# Mutational steps in an antibody Fv against a bacterial transcriptional regulator

The target is a transcriptional regulator from a Chloroflexota bacterium, and the sequence used may be only one domain of it. The binder is an antibody Fv made of a VH and a VL domain. Structures and binding effects alike were computed by a prediction model; none was measured at the bench. Residues are numbered sequentially along each chain.

Target sequence: MRRPAYNRTDFDHFARVLIGRWEFAVELQARWESFDGEQHAVLTEDWPVNNDIHQNLADYVAGHELTEDQEAQWSKLNKLVAEHTEALRKMGYRVRIPKVGKERAVA

Starting design: VH: EVQLVESGGGLVQPGGSLRLSCAASGFTLSYYPMHWVRQAPGKGLEWVAYIYAFFNKKDYADSVKGRFTISADTSKNTAYLQMNSLRAEDTAVYYCARKLDEDYAFPAAGFEYWGQGTLVTVSS VL: DIQMTQSPSSLSASVGDRVTITCRASQDIFSFLAWYQQKPGKAPKLLIYSADTLQSGVPSRFSGSGSGTDFTLTISSLQPEDFATYYCQQGFGIRRTFGQGTKVEIK

The predicted pose of the binder on its target:
Amino acid sequence: MRRPAYNRTDFDHFARVLIGRWEFAVELQARWESFDGEQHAVLTEDWPVNNDIHQNLADYVAGHELTEDQEAQWSKLNKLVAEHTEALRKMGYRVRIPKVGKERAVA
Amino acid sequence: EVQLVESGGGLVQPGGSLRLSCAASGFTLSYYPMHWVRQAPGKGLEWVAYIYAFFNKKDYADSVKGRFTISADTSKNTAYLQMNSLRAEDTAVYYCARKLDEDYAFPAAGFEYWGQGTLVTVSS
Amino acid sequence: DIQMTQSPSSLSASVGDRVTITCRASQDIFSFLAWYQQKPGKAPKLLIYSADTLQSGVPSRFSGSGSGTDFTLTISSLQPEDFATYYCQQGFGIRRTFGQGTKVEIK
Repeated sequence: MRRPAYNRTDFDHFARVLIGRWEFAVELQARWESFDGEQHAVLTEDWPVNNDIHQNLADYVAGHELTEDQEAQWSKLNKLVAEHTEALRKMGYRVRIPKVGKERAVA
Repeated sequence: EVQLVESGGGLVQPGGSLRLSCAASGFTLSYYPMHWVRQAPGKGLEWVAYIYAFFNKKDYADSVKGRFTISADTSKNTAYLQMNSLRAEDTAVYYCARKLDEDYAFPAAGFEYWGQGTLVTVSS
Repeated sequence: DIQMTQSPSSLSASVGDRVTITCRASQDIFSFLAWYQQKPGKAPKLLIYSADTLQSGVPSRFSGSGSGTDFTLTISSLQPEDFATYYCQQGFGIRRTFGQGTKVEIK
């Protein structure tokens, strides 16, 4: 389910949320083999929510000038994503990289 | 100041229904997973359900699945627990709870905020 | 679900005693463990989160330790207001589970 366009408060809140969820998933990597299949399913099943958050943050960035704090959070998120997407995909996370800029046309 | 206020408890016969409310103030309810936790008289704490209203995500404990429905009205900043087909073992004080602010990064932090609780008694 | 086993179920202690309560998780929960105090007729009160981090306003005689599956709550010098029931709670997944509780009684 797509969310309405983010305002500033939404961006500030969900940037922090998404960074935390990436950091948590990265932490799980070291211990992934110690979890059973049920735990793997529970941990990965909600990741599409995070893809939606990521897309909405990207849409906000495309349409707004960011504050200093927002720039720092956006940069931190992009670094986590660049460094860890392949590893999370191997763990079973359905990671989708958002379309940047105005490339939201139906295709 | 964050506050949670439960209401809607009462006496009901087995097979009956009740709807509990958790009215939130001091924060946007839909931004946080909101949880229901219950405690039967003289017993421990039991997690019941959660709703993450912004994303329309919810889940239930096996003991209530199929009988209880969690929902939220974001315009009223309130979460609800609809309890149907009530049984004697559902008798408990029901609390709503929310996680710590500092724990944005983790989906599963401790509950800093609790309401006062509302008593549900299921008895003939 | 992750099972949480507390030990002991109850204990009797005197003011000034050192009290230790343990909690074991059925699987690795890293440090996602909280401790609560509950007095009759009241909602639970958060004491410790992330296994070892003291919540604001909680006296320093309370401490937590552990990671993985084995966790400990310690009260270094029991005070009259500490007679209560204590619960651990895993916070690793969104579906939370609690230990069965430990009642601390005055001797």

In its predicted complex, the starting design lay mainly across helices of the target. In CDR-H1, VH Tyr31 packed against target Thr9, Asp10, His13 and Phe14 and hydrogen-bonded to Asp10, while its backbone hydrogen-bonded to His13. VH Tyr32 sat beside it on His13. In CDR-H2, Tyr52 hydrogen-bonded to target Arg21, Phe54 covered Arg3, Tyr6 and Phe14, Phe55 reached Phe14, Val49 and Ile53, and Lys57 formed a salt bridge with Asp46. CDR-H3 placed Ala105, Phe106 and Pro107 near Gly20 and Phe24. On the VL side, Phe30 met Arg31 and Phe35, Phe32 met Phe24, and Phe92 met Gln39 and Leu43. This design was the first baseline, and each step below changed one residue of the baseline then standing.

1. The first step made the VL mutation F32Y in CDR-L1, where the phenylalanine packed against target Phe24. The predicted binding outcome for F32Y, with the baseline as the point of comparison, was a clear gain, and the variant became the new baseline. Tyr32 kept its contact with Phe24 and added a hydrogen bond to Glu27, a plausible benefit of a hydroxyl on an aromatic ring. Elsewhere, VH Tyr104 gained a hydrogen bond to Arg16, and VL Phe92 lost its contact with Gln39.

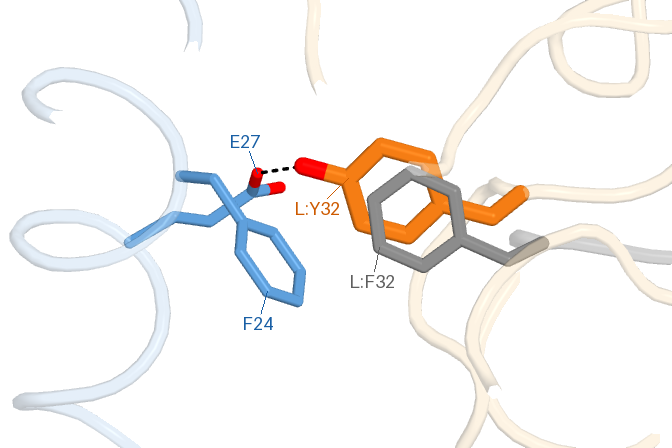
Close-up of VL F32Y with target Phe24 and Glu27; the old side chain is gray, the new one orange and the target residues blue. Dashes in these pictures mark polar contacts in a single prediction; the text follows the consensus of the predictions, so the two can differ.

2. This step made the VH mutation Y32M in CDR-H1, where the tyrosine packed against target His13. Upon Y32M, the complex with the target was predicted to form far less readily, so the baseline stayed. The model gave no reliable placement for the variant, so no new contacts can be read. Methionine is nonpolar but not aromatic, and the missing ring may have mattered beside His13.

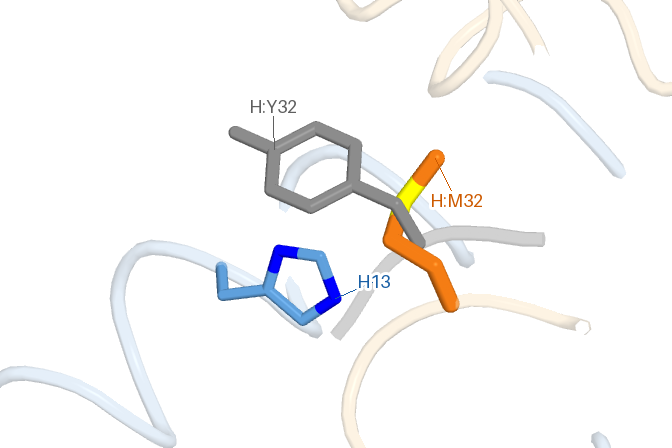
Close-up of VH Y32M with target His13.

3. The same VH position took the mutation Y32S, again replacing the tyrosine that packed against target His13. There was reason to expect that Y32S would make binding to the target much weaker, and the baseline was kept. Once more the predicted placement was too uncertain to interpret. Serine is small as well as non-aromatic, so it probably could not replace the tyrosine's contact surface.

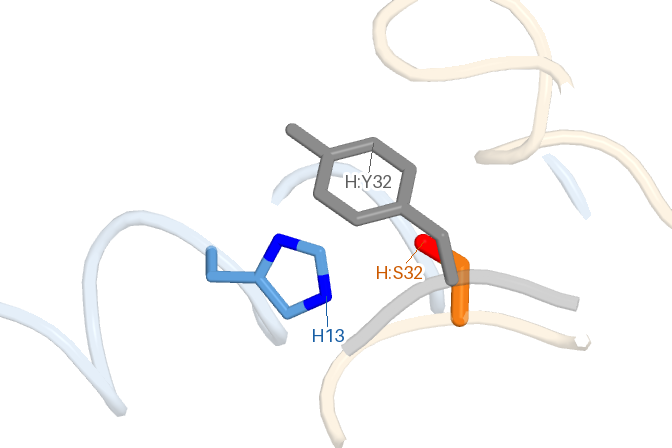
Close-up of VH Y32S with target His13.

4. Here the VH mutation was D101Y in CDR-H3. The aspartate had no lasting contact with the target. The D101Y variant's engagement with the target was predicted to fade strongly, and the baseline was unchanged. No dependable pose emerged, and since the aspartate made no steady contact to lose, the contacts do not explain the result. The swap did remove a negative charge and add a bulky ring.

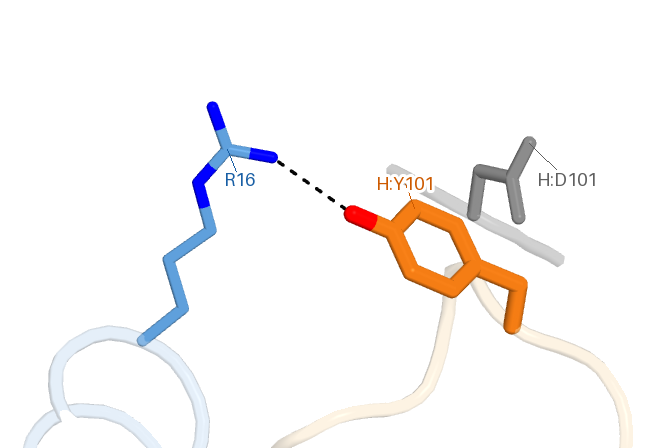
Close-up of VH D101Y with target Arg16.

5. Next came the VH mutation Y52F in CDR-H2. In the current baseline the tyrosine made only light contact with target His13, Phe14, Val17 and Arg21. For Y52F on the target, the prediction was a probable impairment, plain but not drastic, and the baseline held. Phe52 kept only a slight touch on Arg21. The hydrogen bond from VH Tyr104 to Arg16 and the contact of VL Phe92 with Phe35 also disappeared. The ring remained, so the lost hydroxyl is the likely root of the change.

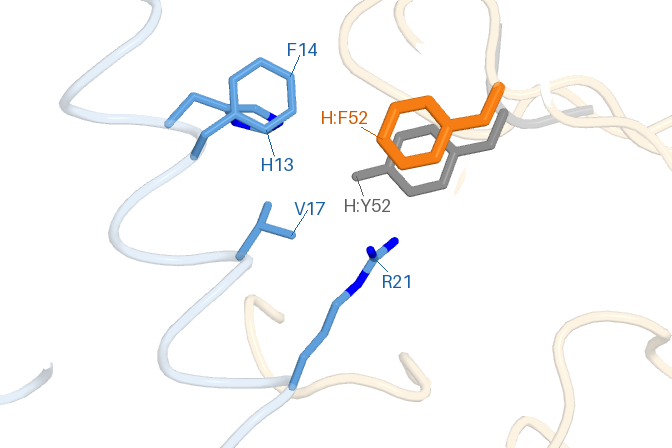
Close-up of VH Y52F with target His13, Phe14, Val17 and Arg21.

6. This step made the VL mutation F92Y in CDR-L3, where the phenylalanine packed against target Phe24, Leu28 and Phe35. F92Y was expected to weaken binding greatly, and the baseline was retained. The model could not place the variant with confidence. The tyrosine differs only by a hydroxyl, which may be unwelcome among such nonpolar neighbors.

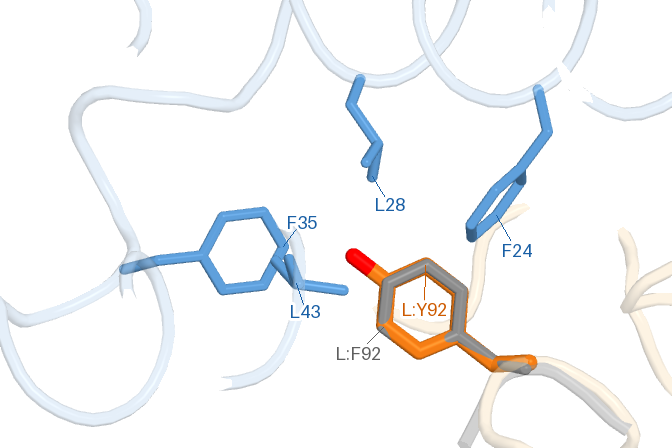
Close-up of VL F92Y, laid onto the earlier design's pose, with target Phe24, Leu28, Phe35 and Leu43.

7. The VH mutation F55S altered CDR-H2, where the phenylalanine packed against target Phe14, Val49 and Ile53. The predicted binding outcome for F55S, compared with the baseline, was a large loss, and the baseline went forward unchanged. The variant's pose was not trustworthy enough to list contacts. Serine is small and polar, a likely poor substitute against three hydrophobic residues.

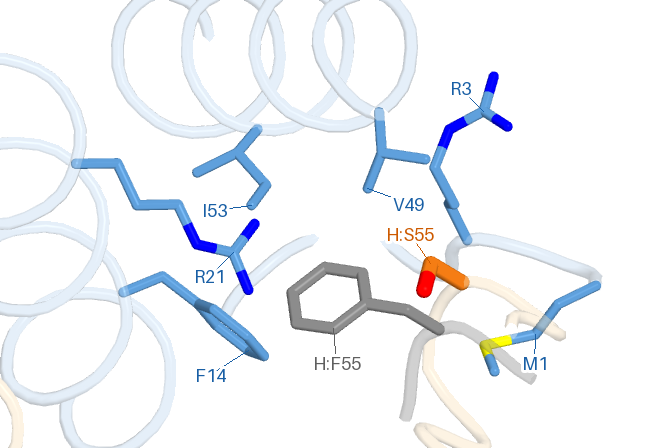
Close-up of VH F55S with target Met1, Arg3, Phe14, Arg21, Val49 and Ile53.

8. The VH mutation F106G came next, in CDR-H3. The phenylalanine lightly brushed target Gly20, Arg21 and Phe24. Upon F106G, the complex was predicted to form less readily, a plain loss, and the baseline remained. Gly106 kept no steady contact, as might be expected of a residue without a side chain. VL Gln27 gained a contact with Gln39, which evidently did not compensate.

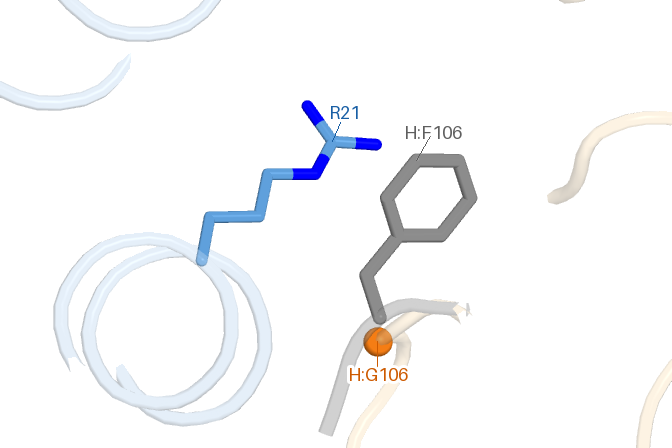
Close-up of VH F106G with target Arg21.

9. At another CDR-H3 position, the VH mutation was Y104T. The tyrosine packed against target His13, Arg16 and Val17 and hydrogen-bonded to Arg16. There was reason to expect that Y104T would make binding much weaker, so the baseline was not replaced. No firm pose was predicted. Threonine keeps a hydroxyl but is far smaller and lacks the ring, which probably cost contact surface.

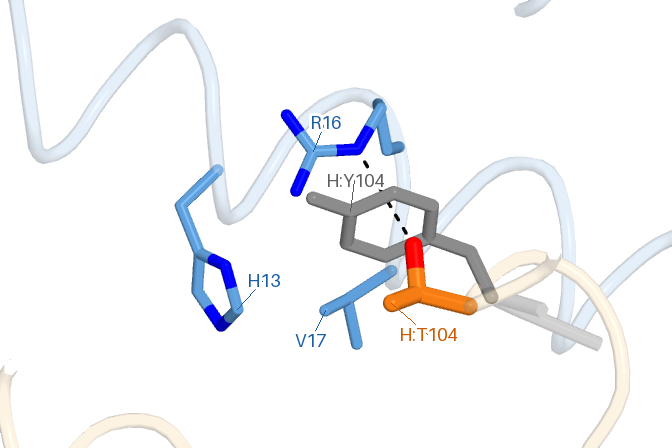
Close-up of VH Y104T with target His13, Arg16 and Val17.

10. The VH mutation Y31Q returned to CDR-H1. The tyrosine packed against target Thr9, Asp10, His13 and Phe14 and hydrogen-bonded to Asp10, with a backbone hydrogen bond to His13. The Y31Q variant's engagement with the target was predicted to fade, plainly though not severely, and the baseline stood. Gln31 kept both hydrogen bonds and its packing on His13 and Phe14, but no longer packed on Thr9 or Asp10. VH Tyr52 gained contact with Phe14. The loss of aromatic surface is the likely cost.

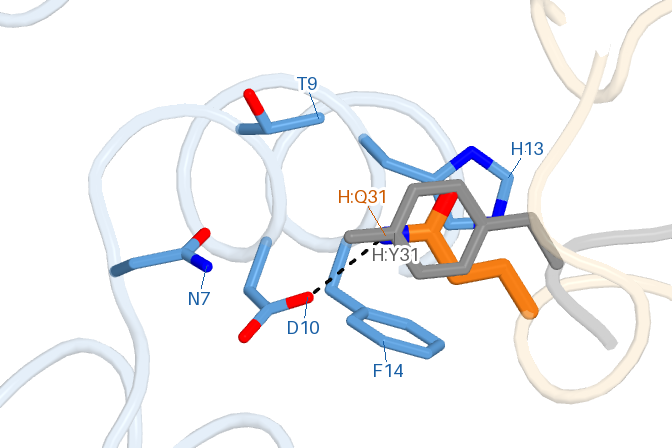
Close-up of VH Y31Q with target Asn7, Thr9, Asp10, His13 and Phe14.

11. A second mutation at VH position 104 was Y104Q, replacing the tyrosine that packed on target His13, Arg16 and Val17 and hydrogen-bonded to Arg16. For Y104Q on the target, the prediction was a probable impairment, clear in size, and the baseline was kept. Gln104 held no steady contact, and VL Phe30 lost its packing on Glu27. Like threonine, glutamine is polar but has no ring, which fits the shared direction of the two results.

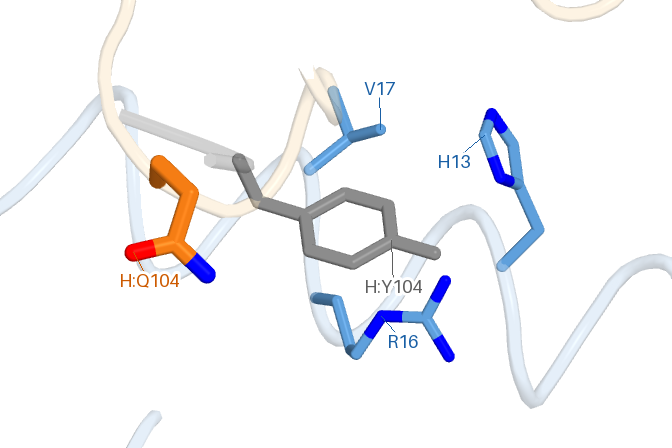
Close-up of VH Y104Q with target His13, Arg16 and Val17.

12. VH position 32 was revisited with the mutation Y32L, at the tyrosine packed on target His13. Y32L was expected to weaken binding, plainly but less than methionine or serine had, and the baseline persisted. Leu32 still packed on His13, so the listed contact does not account for the loss. The absence of an aromatic ring is common to all three variants and may be part of the answer.

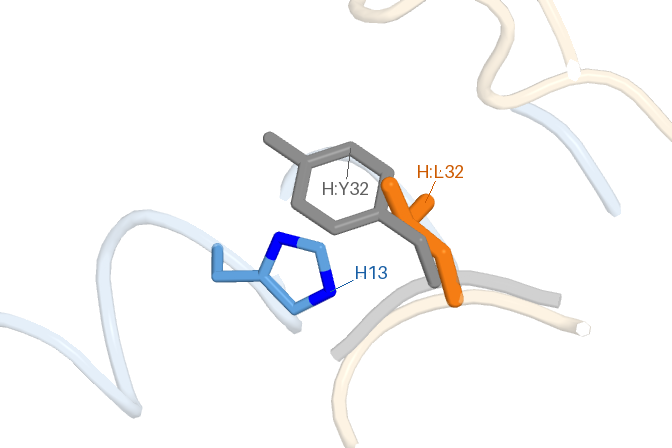
Close-up of VH Y32L with target His13.

13. VH position 52 then took the mutation Y52R, where the tyrosine lightly touched target His13, Phe14, Val17 and Arg21. The predicted binding outcome for Y52R, relative to the baseline, was a large loss, and the baseline carried on. Its pose was too doubtful to read. Arginine brings a positive charge near the target's own Arg21, a likely source of repulsion.

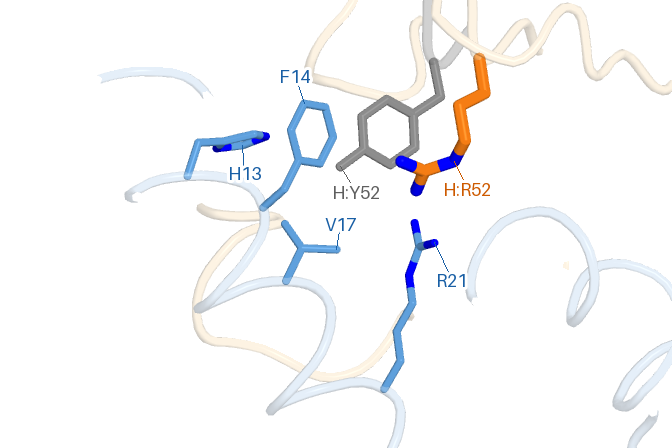
Close-up of VH Y52R with target His13, Phe14, Val17 and Arg21.

14. VL position 92 was tried again with the mutation F92S, replacing the phenylalanine that packed against target Phe24, Leu28 and Phe35. Upon F92S, the complex was predicted to form far less readily, and the baseline was left in place. No convincing pose was obtained. Serine adds polarity, as tyrosine did, and also gives up the ring, so both variants probably suited this nonpolar site poorly.

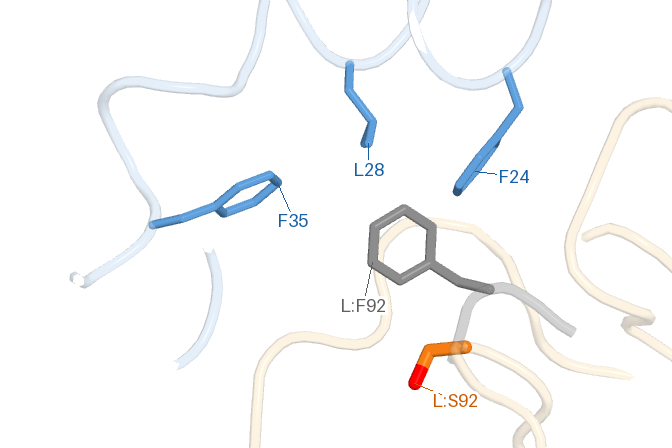
Close-up of VL F92S with target Phe24, Leu28 and Phe35.

15. The VH mutation F54L changed CDR-H2, where the phenylalanine packed against target Arg3, Tyr6 and Phe14 and its backbone hydrogen-bonded to Arg3. There was reason to expect that F54L would make binding weaker, a plain loss, and the baseline was not updated. Leu54 packed only on Arg3, and the backbone hydrogen bond was gone. VH Tyr52 gained a hydrogen bond to Arg21, while Tyr31 lost Thr9 and Tyr104 lost its packing on His13. Leucine's smaller, non-aromatic side chain probably covered less of the target.

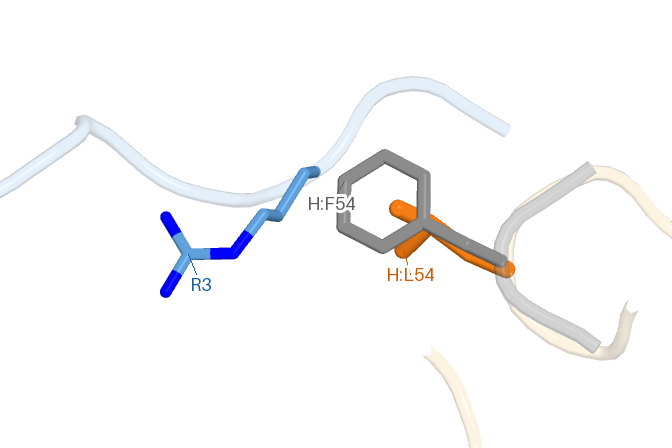
Close-up of VH F54L, with the old binder laid onto the new pose, and target Arg3.

16. The VL mutation G93I altered CDR-L3, where the glycine made no steady contact with the target. The G93I variant's engagement with the target was predicted to intensify strongly, and it became the new baseline. Ile93 only grazed Leu43, and VH Tyr104 lost its hydrogen bond to Arg16. A nonpolar side chain suits a leucine neighbor, but so slight a contact does not explain so large a gain.

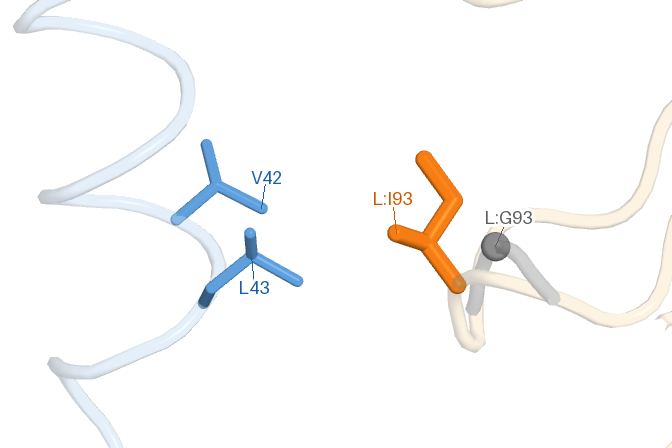
Close-up of VL G93I with target Val42 and Leu43.

The overall best design was therefore the starting Fv carrying VL F32Y and G93I, predicted to bind far better than the start.

Final design: VH: EVQLVESGGGLVQPGGSLRLSCAASGFTLSYYPMHWVRQAPGKGLEWVAYIYAFFNKKDYADSVKGRFTISADTSKNTAYLQMNSLRAEDTAVYYCARKLDEDYAFPAAGFEYWGQGTLVTVSS VL: DIQMTQSPSSLSASVGDRVTITCRASQDIFSYLAWYQQKPGKAPKLLIYSADTLQSGVPSRFSGSGSGTDFTLTISSLQPEDFATYYCQQGFIIRRTFGQGTKVEIK

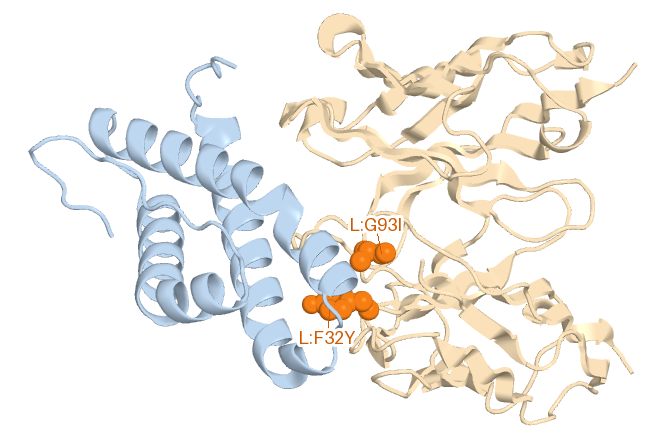
The whole final complex, with the target pale blue, the binder pale orange, and the side chains that differ from the start shown as orange spheres.

For this target, the predictions favor an aromatic-rich binder with a few well-placed polar groups. On VH, they favor tyrosine at 31, 32, 52 and 104, around target residues from Thr9 to Arg21. Every replacement tried there was predicted to be worse, including Y52F, which kept the ring but not the hydroxyl. Phenylalanine is favored at VH 54 and 55, against Phe14 and its neighbors, and at VH 106, though only one substitution was tested at each.

On VL, position 92 appears to need phenylalanine against Phe24, Leu28 and Phe35, since even an added hydroxyl was predicted to be costly. Position 32 favors tyrosine, which can pair with Glu27 while still covering Phe24. Position 93 favors isoleucine over glycine, for reasons the contacts leave open.

What to avoid, on these predictions, is small or polar side chains at the hydrophobic sites, a positive charge at VH 52 near Arg21, and tyrosine in place of VH Asp101, even though that aspartate makes no steady contact. The salt bridge between VH Lys57 and target Asp46 persisted in the final model and seems sensible to keep, but no mutation tested it.